Reading the interface between a minibinder and a phage protein

One lysine stands out on this target, a phage protein from bacteria. It sits on a helix near the end of the chain, where two helices and a loop of an 88-residue minibinder gather around it.

Target sequence: MISLSFFGGKYMDKTIKLRLRMKNGVVKTFMTDFVPFSKRQEYIRKEAELEERKDEEGNPIIPTQNDYSELQAEFVAGLFDDKEVTGKTILNGIDTLESDQIMEIIRYRVLGFSKEEEEAAKKALAEELLLGENSTI

Starting binder sequence: SERKRKAEELKEKREALIEELLEEKDTKYLKYGISPEEIDEFVEELKAVKGGKEFIEFVEGSPNVPELFEFMKKYRKLSMEIHKYESQ

The two are predicted to dock like this:
Amino acid sequence: MISLSFFGGKYMDKTIKLRLRMKNGVVKTFMTDFVPFSKRQEYIRKEAELEERKDEEGNPIIPTQNDYSELQAEFVAGLFDDKEVTGKTILNGIDTLESDQIMEIIRYRVLGFSKEEEEAAKKALAEELLLGENSTI
Amino acid sequence: SERKRKAEELKEKREALIEELLEEKDTKYLKYGISPEEIDEFVEELKAVKGGKEFIEFVEGSPNVPELFEFMKKYRKLSMEIHKYESQ
């Protein structure tokens, strides 16, 4: 019988947790542990739609940082099965010191990138280039 | 000399790489939550890096953005080539 601990260690923390300061000042934590693969395709499509917008003359409308923030907050709100979680409650309830959280949910939980692999690649690059820079030995 | 001319050629290439990044700062990185001012700071901090230990620390502290990772890789390789030609 194969040990379940072999599989459990890699997938134990599938939960997305989102702490929001609500309008009444109460801090609430919302959680979800399932993101359908269709959400990945949905995000990619919505991001492309934002970037492909044109005005009445056919000129591209360049998205602002706020346009991306609104898109991303609304998308992340849709991951939770709770009507209190909306794009607006996320934008109003997340501290500016924690603003990366929304993009990190999208990148690492929805789009499937690995934060650990990205950090490891950065370290490997730095170490590889150190060897090429060695002029003191 | 030929080595000095090669080093200057590589320095121009490195500056062109920086200019490409800065031309995109108002658009390309906004989806990652990175402002144009943060791109400016990223460039200035990278230019101040003097050696491999500082480069490791810089890379470890940088955002996990694929385009910035590729930029840092290209920038550092050019910097190492420049040093190679200047260290004779």

That lysine is the target's Lys122. Beyond it runs a greasy strip of Leu125, Ala126, Leu129 and Leu130, while a second target patch includes Glu47, Gln65, Tyr68 and Gln72. None of these binders has been made or tested, so all structures and binding effects are computed. Each variant is built on the running best, initially the starting design, and compared with it.

Can I order the binder with Lys31 to Glu without worrying about losing binding?

Prediction: No, binding likely drops sharply. Lys31, on binder helix 2, forms a salt bridge with the target's Glu47, rests against Tyr68 and makes a backbone hydrogen bond to Gln72. With Glu there, no reliable bound structure emerges, plausibly because an attraction to Glu47 becomes a repulsion.

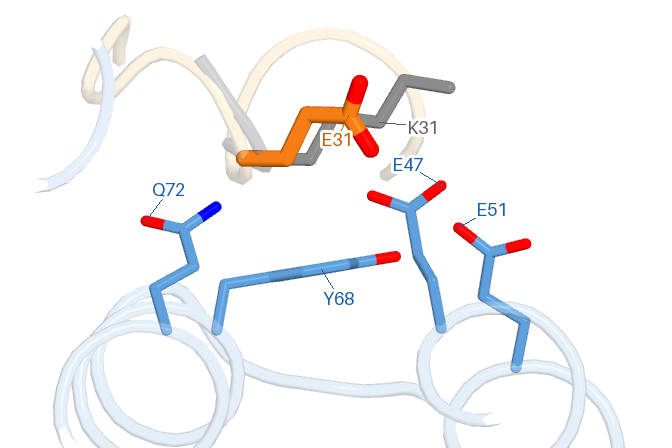
Lys31 to Glu, with the old side chain gray, the new one orange, and target Glu47, Glu51, Tyr68 and Gln72 blue. Throughout, dashed lines are the polar contacts of just the one model drawn; the text counts only contacts that most of the models share.

Quick sanity check on Val59 to Glu: gain, loss, or wash?

Prediction: A large loss. Val59, on binder helix 4, lies against the target's Lys122 and hydrogen bonds to it through the backbone. Glu might seem a natural partner for lysine, yet this variant cannot be placed with confidence. Much of a lysine is hydrocarbon, which may prefer a nonpolar neighbor.

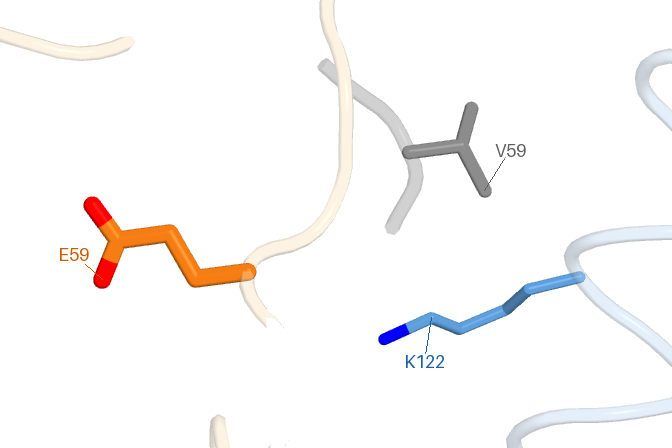
Val59 to Glu beside target Lys122, overlaid on the earlier design's pose.

Would Ile56 to Ala compromise the binder's hold on the target?

Prediction: Unlikely; the hold probably tightens. On binder helix 4, Ala meets the target's Ala126 and Leu130 just as Ile does, although the binder's Met80 loses contact with target Glu133. A lone methyl group may let the helices fit together more comfortably. This becomes the running best.

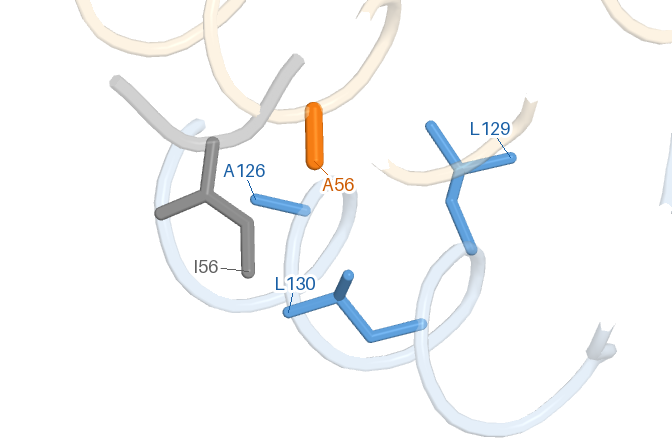
Ile56 to Ala, with target Ala126, Leu129 and Leu130.

How does Ala56 to Leu change affinity for the target?

Prediction: It probably lowers it. Leu keeps the contact with the target's Ala126 but loses Leu130, while the binder's His83 picks up target Ile137. With both Ile and Leu trailing Ala, space here seems limited. Ala56 stays.

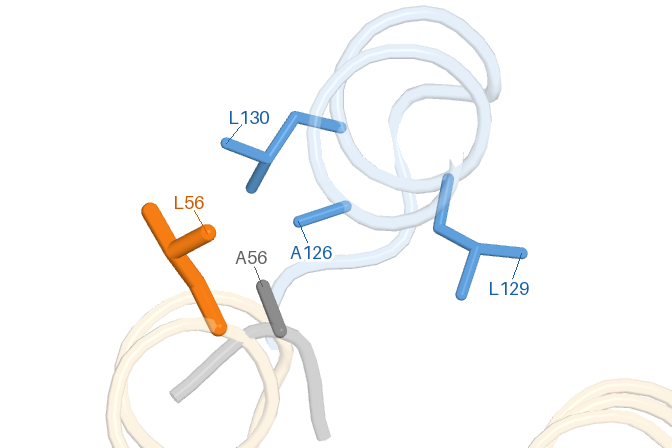
Ala56 to Leu, with target Ala126, Leu129 and Leu130.

Is His83 to Lys a neutral edit as far as binding goes?

Prediction: Yes, roughly neutral. His83, on binder helix 5, only grazes the target's Thr136, and Lys only brushes Glu133. The opposite charges form no salt bridge, which may be why little changes. The edit is not kept.

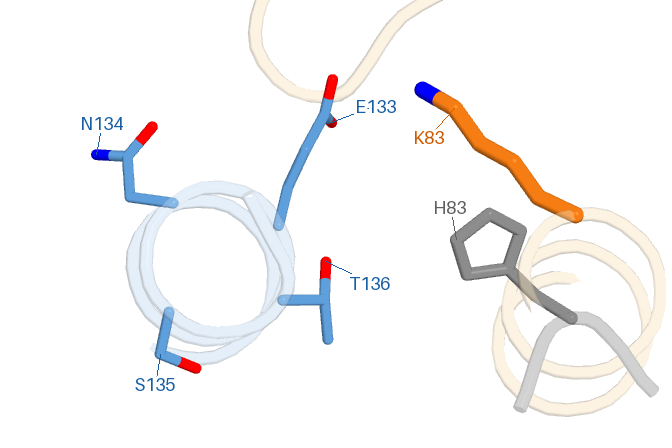
His83 to Lys, with target Glu133, Asn134, Ser135 and Thr136.

Can I order Pro66 to Ala plus Arg76 to Lys without giving up binding?

Prediction: No, binding likely drops. Both sit on binder helix 5. Pro66 presses against the target's Arg107, which Ala hardly reaches, while Arg and Lys at 76 both contact target Leu129. Losing the proline ring is a reasonable suspect, but the paired edits cannot be separated. Neither is kept.

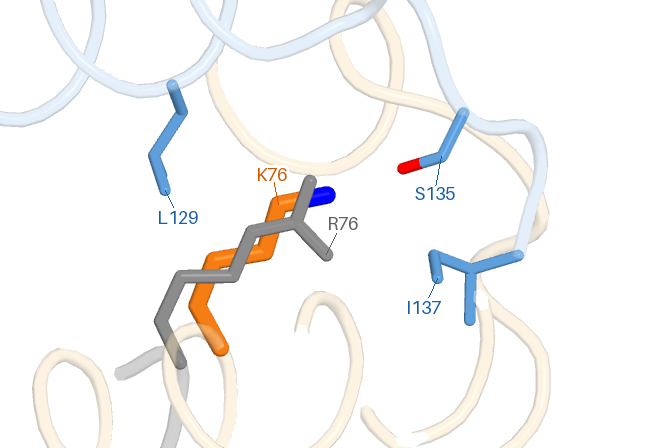
Arg76 to Lys, with target Leu129, Ser135 and Ile137.

Quick check on Lys31 to Leu with Glu86 to Tyr: gain, loss, or wash?

Prediction: A heavy loss. The variant has no convincing docked arrangement. Leu offers hydrocarbon but cannot replace Lys31's salt bridge to the target's Glu47, whereas Glu86, late in binder helix 5, has no stable contact to lose. That points toward position 31 without proving it.

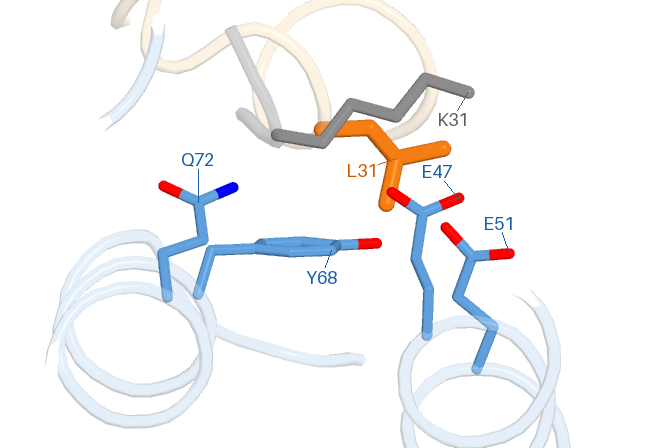
Lys31 to Leu, overlaid on the earlier design's pose, with target Glu47, Glu51, Tyr68 and Gln72.

Would Glu86 to Arg loosen the binder's grip?

Prediction: Unlikely; the grip probably stays about the same. Neither side chain engages the target consistently, so even reversing the charge seems to matter little. The running best still carries only Ile56 to Ala.

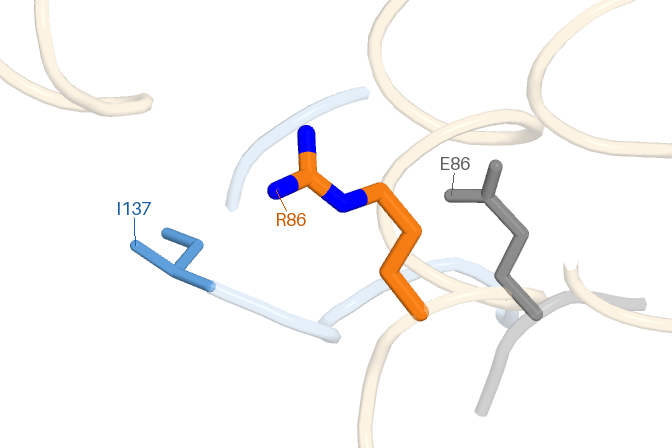
Glu86 to Arg, with target Ile137.

How does Pro66 to Ala combined with Glu86 to Lys change affinity?

Prediction: It probably lowers it greatly. The ring that meets the target's Arg107 is gone, and the binder's placement becomes uncertain. Both variants carrying Ala66 fall behind, which suggests that proline is useful. The contacts do not explain why this pair falls further.

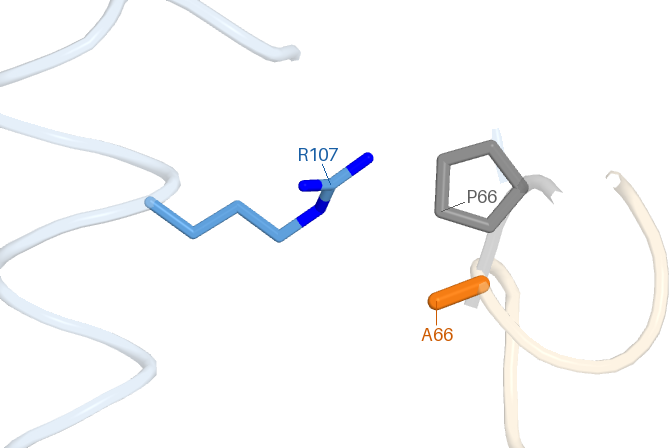
Pro66 to Ala beside target Arg107, overlaid on the earlier design's pose.

Is Gly33 to Lys neutral for binding?

Prediction: No, it is strongly detrimental. Gly33, in the loop after binder helix 2, makes a backbone hydrogen bond to the target's Gln65. The Lys variant yields no dependable complex. Glycine allows backbone angles that other residues find costly, and this loop may rely on that freedom.

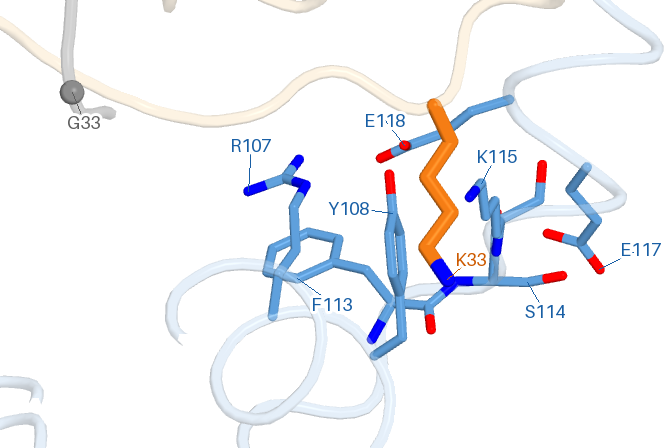
Gly33 to Lys, overlaid on the earlier design's pose, with target residues including Arg107, Tyr108, Lys115 and Glu118.

Can I order Phe55 to Leu and Ser62 to Met together without risking binding?

Prediction: Yes, binding should improve. On binder helix 4, Leu55 keeps Phe's contact with the target's Leu129. In the following loop, Met62 retains Ser's backbone hydrogen bond to target Lys122 and also lies against that lysine. The binder's Arg76 gains contact with target Leu125 and a salt bridge to Glu128. Nonpolar surfaces may fit better, though neither edit can take the credit alone. Both join Ala56 in the running best.

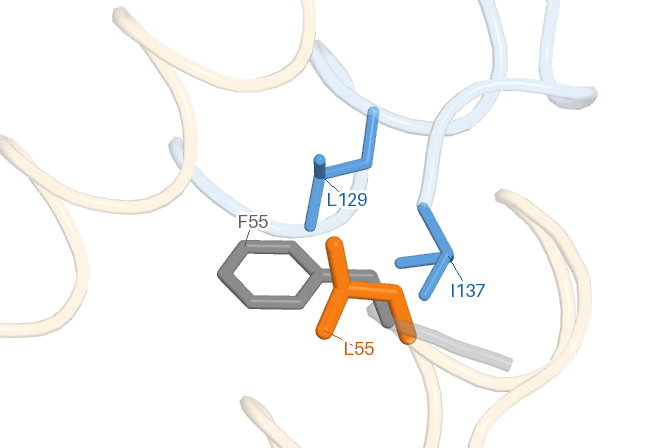
Phe55 to Leu, with target Leu129 and Ile137.

Gly33 to Asn with Val59 to Phe: gain, loss, or wash?

Prediction: A loss. Asn33 hydrogen bonds to the target's Ser99 and Asp100 as well as Gln65. However, Val59 nestles against target Lys122 and Leu125, while Phe only skims Lys122 and Leu129. New contacts from binder Glu60 to target Lys123 and binder Met80 to target Leu129 do not rescue the variant. The ring may be too bulky, the loop may miss its glycine, or both.

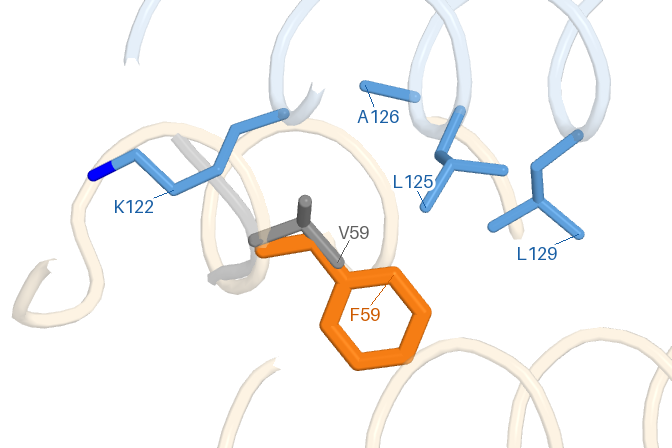
Val59 to Phe, with target Lys122, Leu125, Ala126 and Leu129.

Would Phe69 to Leu plus Arg76 to Leu compromise the hold?

Prediction: Unlikely; it probably stays about the same. On binder helix 5, Phe69 covers the target's Ala121, Lys122 and Leu125, which Leu touches only lightly. Leu76 keeps target Leu125 and Leu129 but gives up the Glu128 salt bridge. The binder's Lys53 and Met62 also lose their packing against target Leu130 and Lys122, respectively. These losses do not explain an even result, and one edit may offset the other. Neither is carried forward.

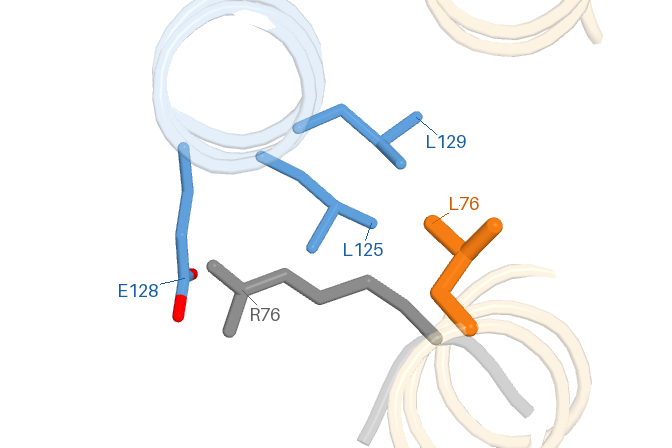
Arg76 to Leu, with target Leu125, Glu128 and Leu129.

What does His83 to Asn do to affinity?

Prediction: It probably leaves it about unchanged. In the running best, His83 leans on the target's Thr136, and the smaller Asn scarcely reaches it. This contact at the edge of the site appears to be worth little. His83 stays.

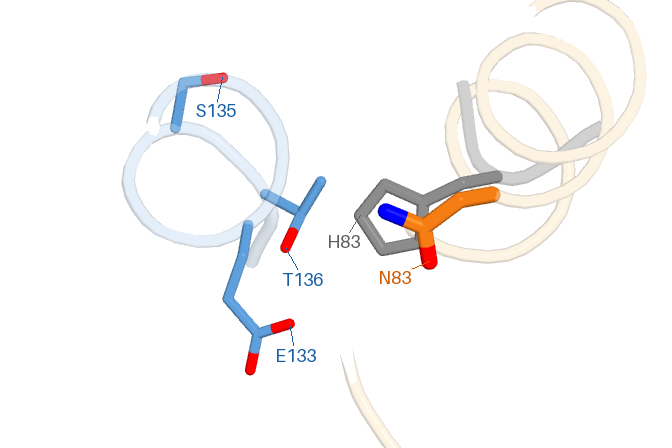
His83 to Asn, with target Glu133, Ser135 and Thr136.

Is Asn64 to Met a neutral edit for binding?

Prediction: No, it is highly detrimental. From the binder loop before helix 5, Asn64 touches the target's Glu118 and hydrogen bonds to Glu119 and Lys122. Met rests against Glu118 and Lys122 but makes neither bond, and the binder's Met62 loses its packing against Lys122. Greasy contact seems a poor substitute for hydrogen bonds in this charged patch.

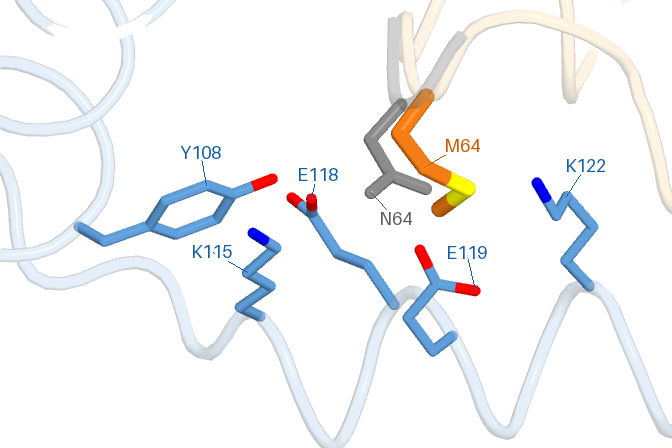
Asn64 to Met, with target Tyr108, Lys115, Glu118, Glu119 and Lys122.

Can I order Arg76 to Ala without worrying about losing binding?

Prediction: Yes, binding should improve. Ala still meets the target's Leu125 and Leu129, although the Glu128 salt bridge disappears. The binder's Met80 gains target Leu129, while Met62 stops packing against target Lys122. An exposed salt bridge often earns little in water, and a short side chain may let helix 5 settle better against the leucines. The edit is kept.

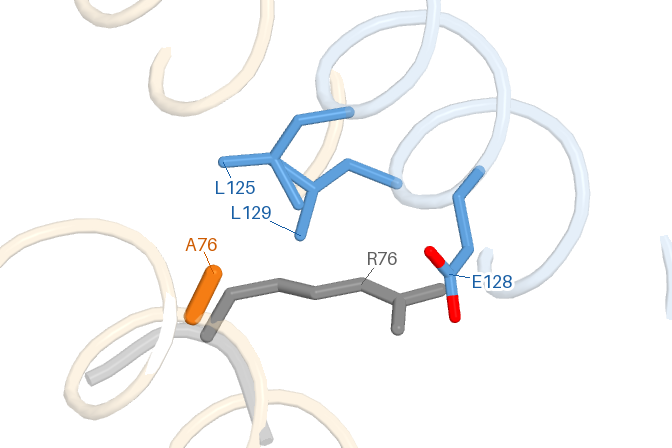
Arg76 to Ala, with target Leu125, Glu128 and Leu129.

That variant is the best overall, and it is predicted to bind far better than the start. It carries Phe55 to Leu, Ile56 to Ala, Ser62 to Met and Arg76 to Ala, and its interface is modelled with confidence.

Final binder sequence: SERKRKAEELKEKREALIEELLEEKDTKYLKYGISPEEIDEFVEELKAVKGGKELAEFVEGMPNVPELFEFMKKYAKLSMEIHKYESQ

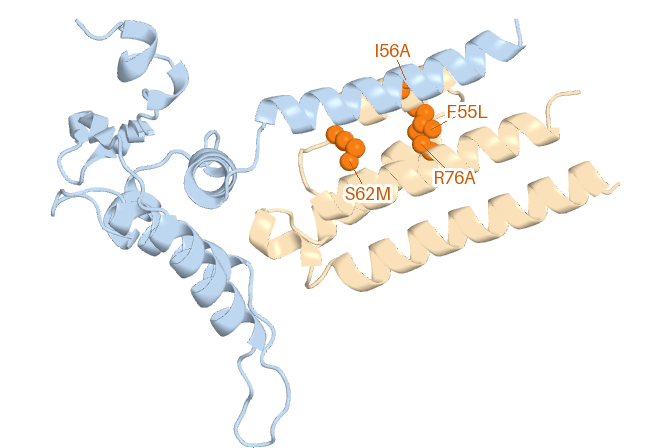
The final complex, with the target pale blue, the binder pale orange, and side chains that differ from the start as orange spheres.

So what does this target want from a binder? Along its leucine strip, the predictions favor compact nonpolar side chains. The clearest cases are Ala at binder positions 56 and 76, each supported by a single edit. Val is preferred at 59, where variants with a charge or a large ring fall behind. Leu55 and Met62 are favored as a pair. Phe69 covers the start of the strip, though Leu is tolerated there alongside Leu76.

At the charged patches, the predictions favor specific polar partners: binder Lys31 for the target's Glu47, and binder Asn64 for its Glu119 and Lys122. They also favor keeping the binder's Gly33 and, on evidence from paired edits only, Pro66. Binder positions 83 and 86 seem to offer little either way. The edits they warn against are those that add bulk at 56, remove the positive charge at 31, put a side chain on 33, or trade the hydrogen bonds at 64 for nonpolar contact.